A glutamate on a short loop, flanked by a tyrosine and a glycine, sat at the centre of this site on the small subunit of bacterial nitrite reductase (NAD(P)H). The binder was an antibody Fv. Its structures and binding outcomes were all computed, and none was measured.

Target sequence: MSWTPVCAYAAIPPERGVCALVGDRQVALFRTYEGHVHALDNLDPFSGAYVLSRGIVGTRKGEPTVASPLHKQVFSLVSGTCLDEEAVQVPVYAVRVAGGRVEVSV

Starting design: VH: QVQLQQSGPRLVRPSQTLSLTCAISGDSSETSVRVWSWIRQSPSRGLEWLGRTFPDDPGFNYYAVSVKSRITVNPDTSRNQFTLQLNSVTPEDTALYYCARTEVINPSGNGFQYWGQGTLVTVSS VL: QSALTQPASVSGSPGQSITISCTGTSSDIGRYRYVSWYQQHPDKAPKVLLYDISKRASGVSSRFSGSKSGNTASLTISGLQAEDQADYHCSSHSSDSSVVFGGGTKLTVL

Modelled complex:
């Protein structure tokens, strides 16, 4: 598995997202108050815009989520599944923290 | 083998600052987020979480509401240790103090996996 | 509020199964899957048994299992043994970004 360093862990504010280019993919990175880091594709499948990193991080039934800033659909940060329309899913990427740096595998 | 070793005074007078240090040794979890915490235990309140720091981002500490105005937790990543400072102590702060470490691995790995040996701190004149 | 309620004591005989409950609210147990259980023998630091509701920590016997329904988490110990006599604590994350503990349960093996 090939890991690409992306940013310092501290560069992702808690409950916020940032966007990074990993290869040819825009990756939305999110950090929760609990310390978990999650990586989704930045493409909002409902709008066709690369905006998920600007979404609002939250929780629904114990599941960490992000709500799209444009259409407000809610996606699981774990599975990428839209909790409002279960047939819709955003790609999820592997993520880890090594030496204080966030690394992603696409 | 991750080990947490605590140090600091065991007697503190009322109105003074309680200060404890936790040194972490052994294998470093370089592939997870580290979370360093202080927890105390007393007969009347049981286990009570006090706060946590993220050594990779010390600007985002979280503290229990009951102590938030008096507590500081400072990581020192160069020495792999962290401190508790609790200001303006009263006899109600008498407790067995523990440091603890959580390794957060996405999407799971939450809980206090490693604990220090405990330091009984008495607040008394 | 954020405090979790556990029975003060439970008892059982060797070989029996016992269950310890941990009841919170929709702001902690009912909201998060970050629920943990700790075993504490006298004069020792707590030791993690379960995290994320039901996942056993490394080296923890399969006799320990966990579950959650609504605002209540449960620790079940099957095949009770003398060394299981200890205090048991639950914890959960809370919506104010804190961690809350139960009051603890003393398990006596008869």
């Amino acid at each position: 598995m090939s890991w690409t360093p992306v940013c310092a862990y501290a560069a992702i504010p808690p409950e916020r997202g940032v966007c990074a280019l990993v290869g040819d993919r825009q990756v939305a990175l999110f950090r929760t108050y609990e310390g978990h880091v999650h990586a989704l594709d930045n493409l909002d499948p409902f709008s066709g815009a690369y905006v998920l990193s600007r979404g609002i991080v939250g929780t629904r039934k114990g599941e960490p989520t992000v709500a799209s800033p444009l259409h407000k659909q809610v996606f699981s940060l774990v599975s990428g599944t839209c909790l409002d329309e279960e047939a819709v899913q955003v790609p999820v990427y592997a993520v880890r923290v090594a030496g204080g740096r966030v690394e992603v595998s696409v | 083998q991750v080990q947490l070793q605590q140090s600091g005074p065991r007697l503190v007078r009322p109105s003074q600052t309680l200060s404890l240090t936790c040194a972490i040794s052994g294998d470093s979890s370089e592939t997870s987020v580290r979370v360093w915490s202080w927890i105390r235990q007393s007969p009347s309140r049981g286990l009570e979480w006090l706060g946590r720091t993220f050594p990779d981002d010390p600007g985002f500490n979280y503290y229990a509401v009951s102590v938030k105005s008096r507590i500081t937790v400072n990581p020192d990543t160069s020495r792999n240790q962290f401190t508790l400072q609790l200001n303006s102590v009263t006899p109600e702060d008498t407790a067995l103090y523990y440091c603890a470490r959580t390794e957060v691995i996405n999407p799971s790995g939450n809980g206090f996996q490693y604990w220090g040996q405990g330091t009984l701190v008495t607040v008394s004149s | 509020q954020s405090a979790l309620t556990q029975p003060a004591s439970v008892s059982g005989s060797p070989g029996q199964s016992i269950t310890i409950s941990c009841t919170g609210t929709s702001s902690d147990i009912g909201r998060y899957r970050y629920v943990s259980w700790y075993q504490q023998h006298p004069d020792k630091a707590p030791k993690v048994l379960l995290y994320d509701i039901s996942k056993r920590a490394s080296g923890v016997s399969s006799r320990f299992s966990g579950s959650k329904s609504g605002n209540t988490a449960s620790l079940t110990i099957s095949g009770l043994q003398a060394e299981d006599q200890a205090d048991y604590h639950c914890s959960s994350h809370s919506s104010d970004s804190s961690v809350v503990f139960g009051g603890g349960t003393k398990l006596t093996v008869l």

HC and LC mark the binder's heavy and light chains, and residues without either label belong to the target. Numbering runs sequentially along each chain, not by an antibody scheme.

In the starting design, that glutamate, Glu34, lay against HC Phe54, LC Tyr34 and LC His93. HC CDR3 covered His36 and Val37, HC Val33 rested on Tyr9 and Val97, and HC Asp57 formed a salt bridge with target Arg31. Each mutant was made from the running best and compared with it.

LC Ser97Arg was predicted to be favorable for binding. The serine, in CDR3, had only grazed target Tyr33. Arginine lay against that ring and reached Glu15 to form a salt bridge, so its length and charge probably both helped. Hydrogen bonds also appeared from LC Tyr34 to target Glu34 and from LC His93 to target Tyr33. The swap was kept.

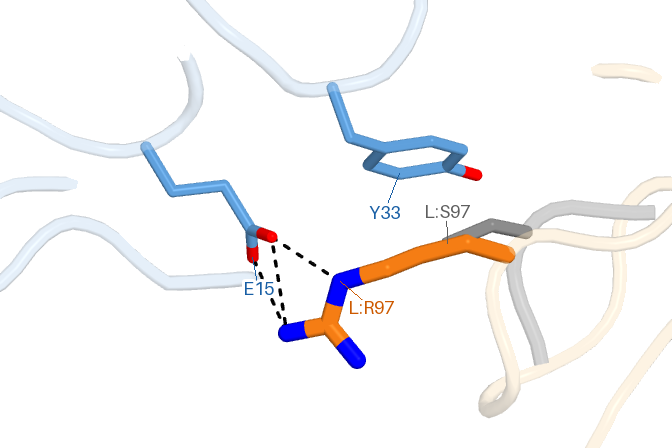
LC Ser97Arg, with the old side chain in gray, the new one in orange, and target Glu15 and Tyr33 in blue. Each close-up shows one of several predicted models, with close polar atoms joined by dashes; some don't hold up in repeat predictions, and the text doesn't count them.

Per the model, binding moved upward after HC Phe60Thr. This CDR2 position touched Pro14 both as a large aromatic and as a small polar residue, so the contacts did not explain the gain. The threonine joined the running best.

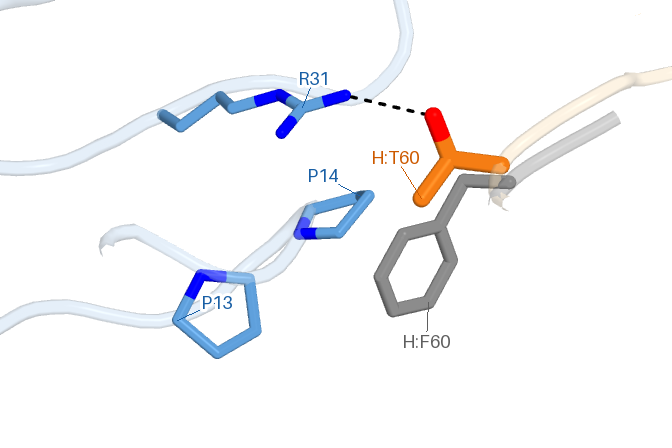
HC Phe60Thr beside target Pro13, Pro14 and Arg31.

Predicted affinity for the LC Arg97Ser mutant went down. Serine still met target Tyr33, but the Glu15 salt bridge disappeared, as did both hydrogen bonds that had arrived with arginine. The reversal supported the value of a long, positive side chain here, and arginine stayed.

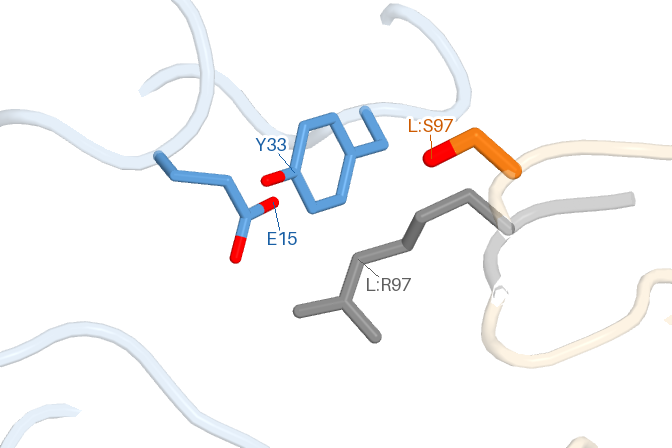
LC Arg97Ser beside target Glu15 and Tyr33.

With LC Arg33His, modelled binding held steady. This CDR1 arginine had paired with Glu63 in the starting design, but in the running best it only skimmed Gly62, Glu63, Pro64 and Val78. Histidine settled against Gly62 and hydrogen-bonded to its backbone, while HC Pro107 lost contact with Val78. The exchange brought no clear benefit and was not kept.

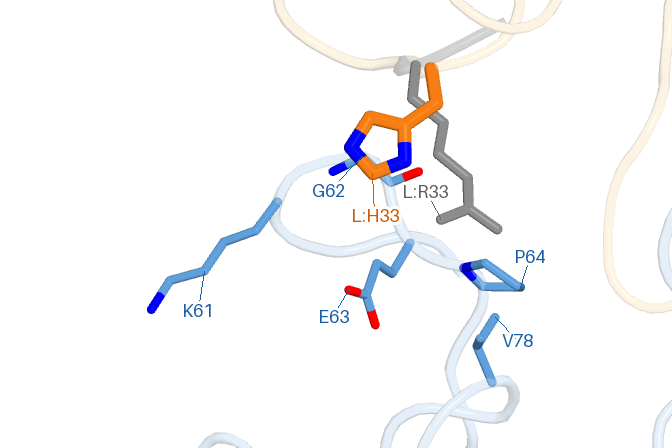
LC Arg33His near target Gly62, Glu63, Pro64 and Val78.

The LC Arg33Leu mutant was expected to bind about as well as the running best. Leucine leaned on Gly62 without a hydrogen bond, and HC Asn106 lost its packing against Val37. With charged, polar and aliphatic residues faring alike, this position seemed to contribute little. Arginine remained.

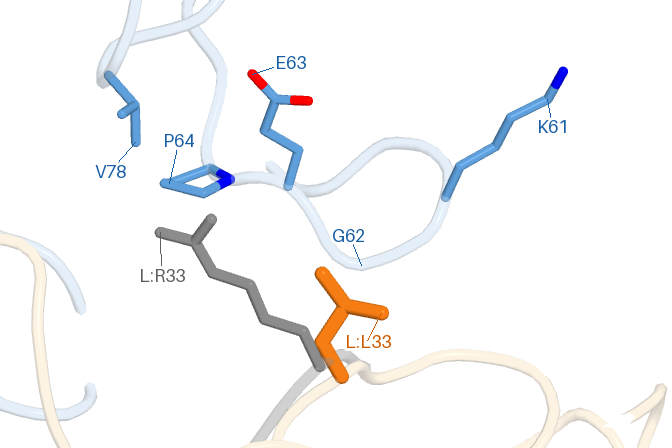
LC Arg33Leu near target Lys61, Gly62, Glu63 and Pro64.

HC Val33Met + LC Tyr34Asn rendered the binder far less potent in the prediction. The HC CDR1 valine had fitted against Tyr9, Gly35 and Val97, and methionine traded Gly35 for His36. In LC CDR1, asparagine hardly reached target Glu34, giving up the tyrosine's hydrogen bond and ring contact. Either the longer methionine or the loosened hold on Glu34 could have been responsible, and both swaps were dropped.

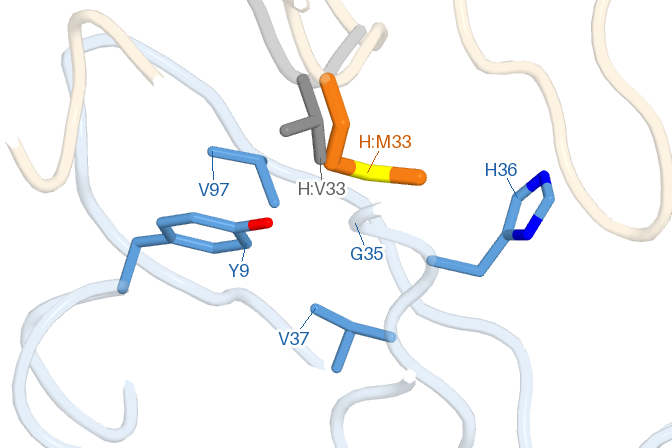
HC Val33Met among target Tyr9, Gly35, His36 and Val97.

LC His93Leu was computed to be unfavorable for binding. Leucine kept this CDR3 position against target Tyr33 but could not replace the histidine's hydrogen bond. LC Tyr32 and the backbone of LC Ser94 formed new bonds to that tyrosine, apparently without making up the difference. Histidine was retained.

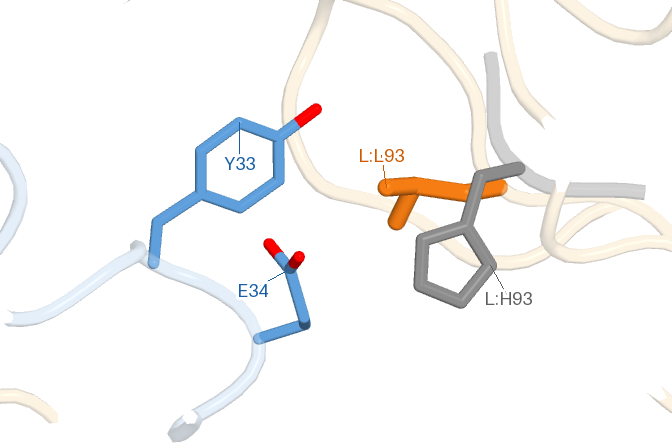
LC His93Leu beside target Tyr33 and Glu34.

After HC Asp56Gln + HC Val104Ile, modelled binding moved upward. In CDR2, glutamine removed a negative charge and stayed on Tyr9 while leaving Gly100. In CDR3, isoleucine kept the valine's contact with His36 and added Gly35, plausibly because an extra carbon could fill space beside a residue with no side chain. HC Asn106 and HC Pro107 lost their packing against Val37 and Val78, respectively. Neither swap was tested alone, so the credit belonged to the pair, and both were carried forward.

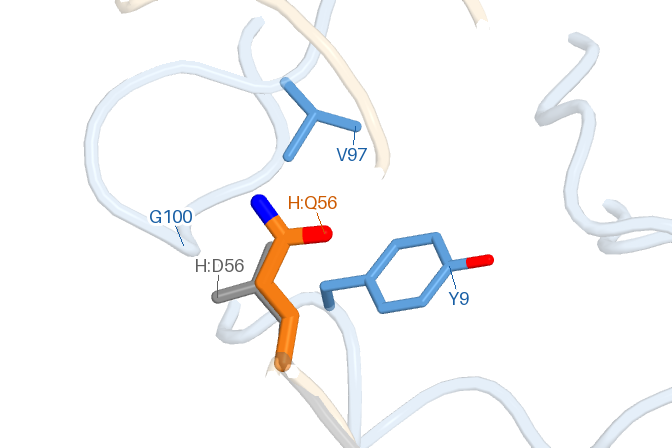
HC Asp56Gln with target Tyr9, Val97 and Gly100.

Predicted affinity fell for the HC Phe54Leu mutant. The CDR2 phenylalanine had covered Glu34 and Gly35, whereas leucine met Tyr9 instead. Despite some new contacts elsewhere, the LC Tyr34 hydrogen bond to target Glu34 and the LC Arg97 salt bridge were lost. The flat ring may have helped seat this target loop against both chains, and it stayed.

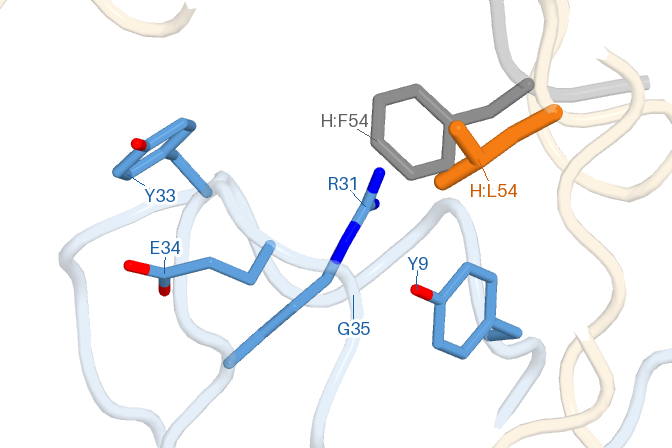
HC Phe54Leu with target Tyr9, Glu34 and Gly35.

With HC Gln56Trp + LC Arg97His, computed binding weakened. Tryptophan spread beyond Tyr9 onto Val97, Gly99 and Gly100, while histidine kept target Tyr33 but lost the Glu15 salt bridge. That loss was a likely cause, given the earlier serine result, although the tryptophan's own effect could not be separated. Neither swap was kept.

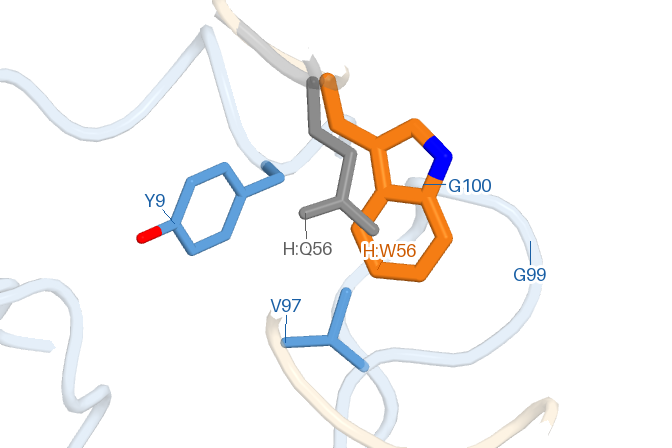
HC Gln56Trp with target Tyr9, Val97, Gly99 and Gly100.

The HC Glu30Phe mutant was expected to bind less well. In the running best, this CDR1 glutamate only brushed Val97, Ala98 and Gly99. Phenylalanine made fuller contact with the latter two, but HC Val33 left Gly35, LC His93 lost its packing against target Tyr33, and the Glu15 salt bridge broke. Bulk at this edge may have shifted the whole Fv. The swap was set aside.

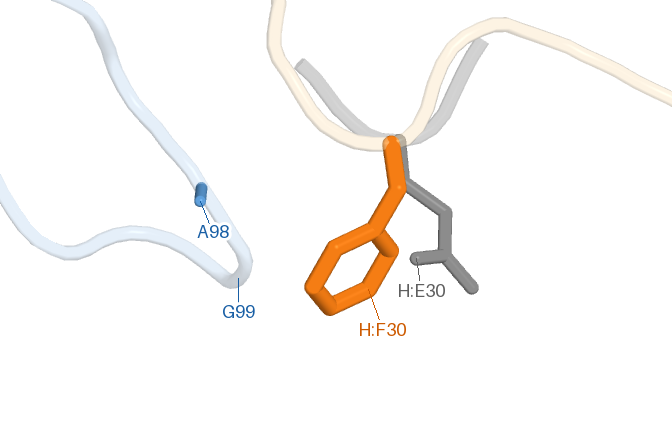
HC Glu30Phe beside target Ala98 and Gly99.

HC Asn106Val left the binder about equally potent in the model. The CDR3 asparagine had hydrogen-bonded to the backbone of Val37, while valine made only glancing contact with Val37 and Val95. That bond seemed dispensable, or was offset by a new contact between LC His93 and target Glu34. The running best was unchanged.

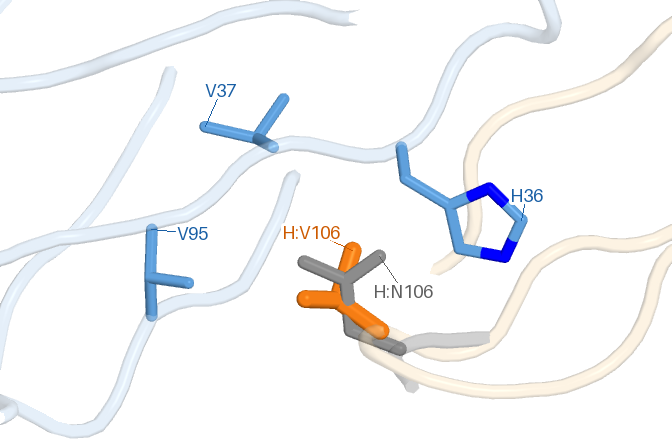
HC Asn106Val near target His36, Val37 and Val95.

HC Ser32Phe + LC Arg97His was unfavorable for predicted binding. The HC CDR1 position kept its hydrogen bond to target Val97, which ran between backbones and needed no particular side chain. Histidine, shorter than arginine and mostly uncharged, again touched target Tyr33 without pairing with Glu15. The missing salt bridge was the simpler explanation, though a cost from phenylalanine could not be excluded. Both swaps were discarded.

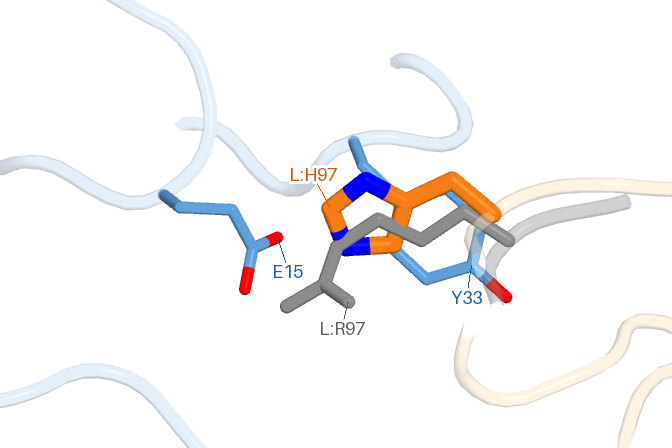
LC Arg97His beside target Glu15 and Tyr33.

Per the model, binding moved sharply downward after HC Val33Leu + HC Ile104Ser. The valine and isoleucine had together covered Tyr9, Gly35, His36 and Val97. The mutant could not be placed reliably on the target, so there were no new contacts to read. Enlarging one hydrophobic residue while making the other small and polar may have spoiled the fit around Gly35. The pair was not carried forward.

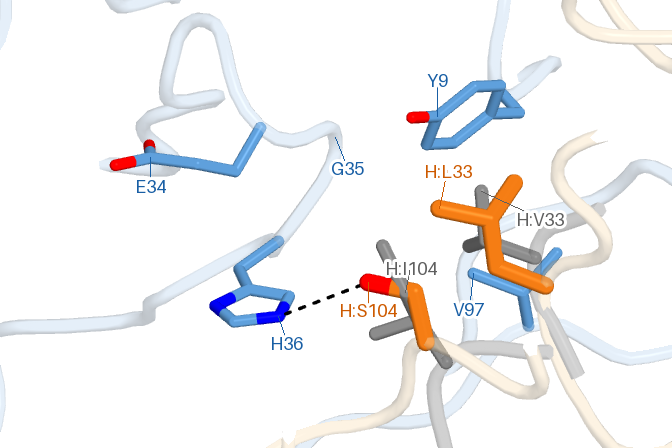
HC Val33Leu + HC Ile104Ser with target Tyr9, Gly35, His36 and Val97.

Predicted affinity for the HC Phe54Trp mutant dropped steeply. Tryptophan kept Gly35 but exchanged Glu34 for Tyr9. HC Val33 came off Gly35, and LC Tyr34 and LC His93 lost their hydrogen bonds to the target loop. Since the smaller leucine had also left Glu34 and fared worse, the position appeared to need phenylalanine's particular shape more than hydrophobicity in general. Phenylalanine stayed.

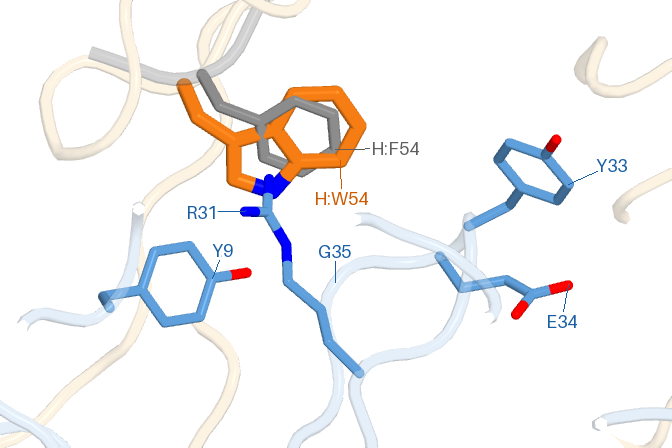
HC Phe54Trp with target Tyr9, Tyr33, Glu34 and Gly35.

With HC Thr31Asp + LC Arg97Asn, modelled binding weakened. The CDR1 threonine had lightly touched Arg96, Val97 and Ala98, and aspartate rested against Arg96 without forming a salt bridge. Asparagine kept target Tyr33 but lost Glu15, and the hydrogen bonds from LC Tyr34 and LC His93 went too. The resemblance to LC Arg97Ser pointed to the missing arginine, without isolating it. Neither swap was retained.

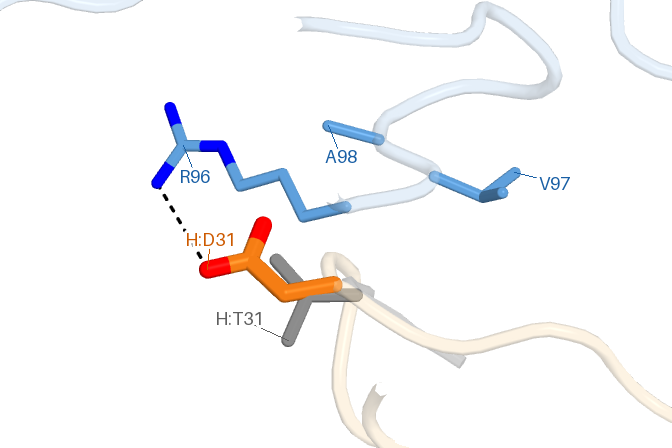
HC Thr31Asp beside target Arg96, Val97 and Ala98.

The LC Arg31Gly mutant was predicted to bind about the same. This CDR1 arginine had made a main-chain hydrogen bond with Gly62, whereas glycine only skirted Thr59 and Gly62. As with the swaps at LC Arg33, this edge of the site seemed tolerant. The swap was not adopted.

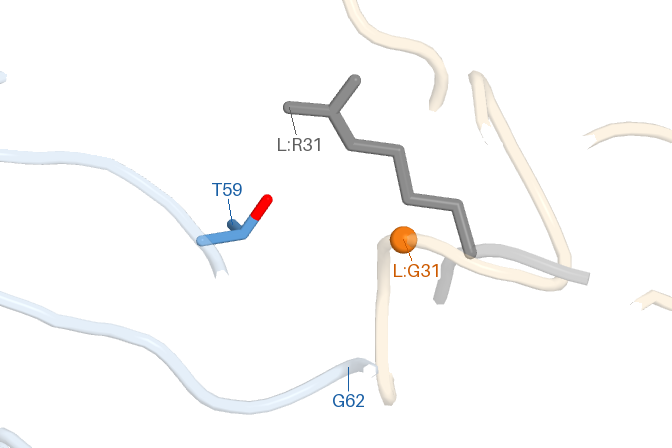
LC Arg31Gly near target Thr59 and Gly62.

The overall best design carried HC Asp56Gln + HC Phe60Thr + HC Val104Ile + LC Ser97Arg. Its predicted binding was far better than that of the starting design, and its interface was modelled with confidence.

Final design: VH: QVQLQQSGPRLVRPSQTLSLTCAISGDSSETSVRVWSWIRQSPSRGLEWLGRTFPQDPGTNYYAVSVKSRITVNPDTSRNQFTLQLNSVTPEDTALYYCARTEIINPSGNGFQYWGQGTLVTVSS VL: QSALTQPASVSGSPGQSITISCTGTSSDIGRYRYVSWYQQHPDKAPKVLLYDISKRASGVSSRFSGSKSGNTASLTISGLQAEDQADYHCSSHSSDRSVVFGGGTKLTVL

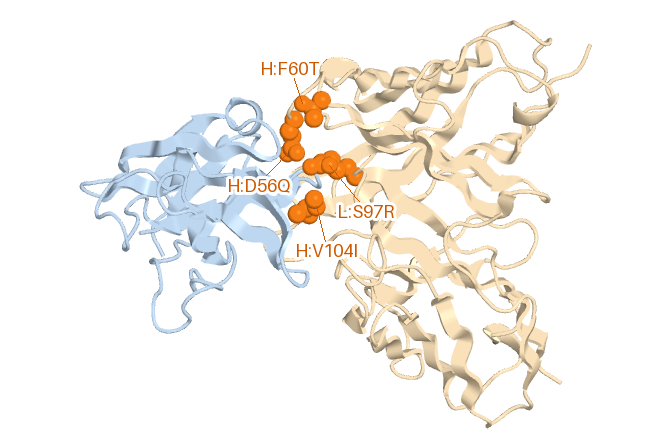
The whole final complex, with the target in pale blue, the binder in pale orange and the side chains that differ from the start as orange spheres.

Overall, the predictions favored a binder that held the target from Tyr33 to His36 with both chains and also reached Glu15. On the light chain, that meant a long, positive LC Arg97 for the salt bridge, with hydrogen-bonding rings at LC His93 and probably LC Tyr34. On the heavy chain, it meant HC Phe54 over Glu34 and Gly35. Paired swaps also supported the branched hydrophobics HC Val33 and HC Ile104 around Gly35, and a neutral HC Gln56 on Tyr9. HC Thr60 was preferred to phenylalanine beside Pro14. The salt bridge from HC Asp57 to target Arg31 was present in both the starting and final designs but was never tested.

LC Arg31, LC Arg33 and HC Asn106 tolerated the swaps tried. The predictions argued against shortening or neutralizing LC Arg97, replacing LC His93 with leucine, resizing HC Phe54, or putting a bulky ring in place of HC Glu30. Extra contact at the rim did not compensate in mutants that lost their hold on Glu15 or the central loop.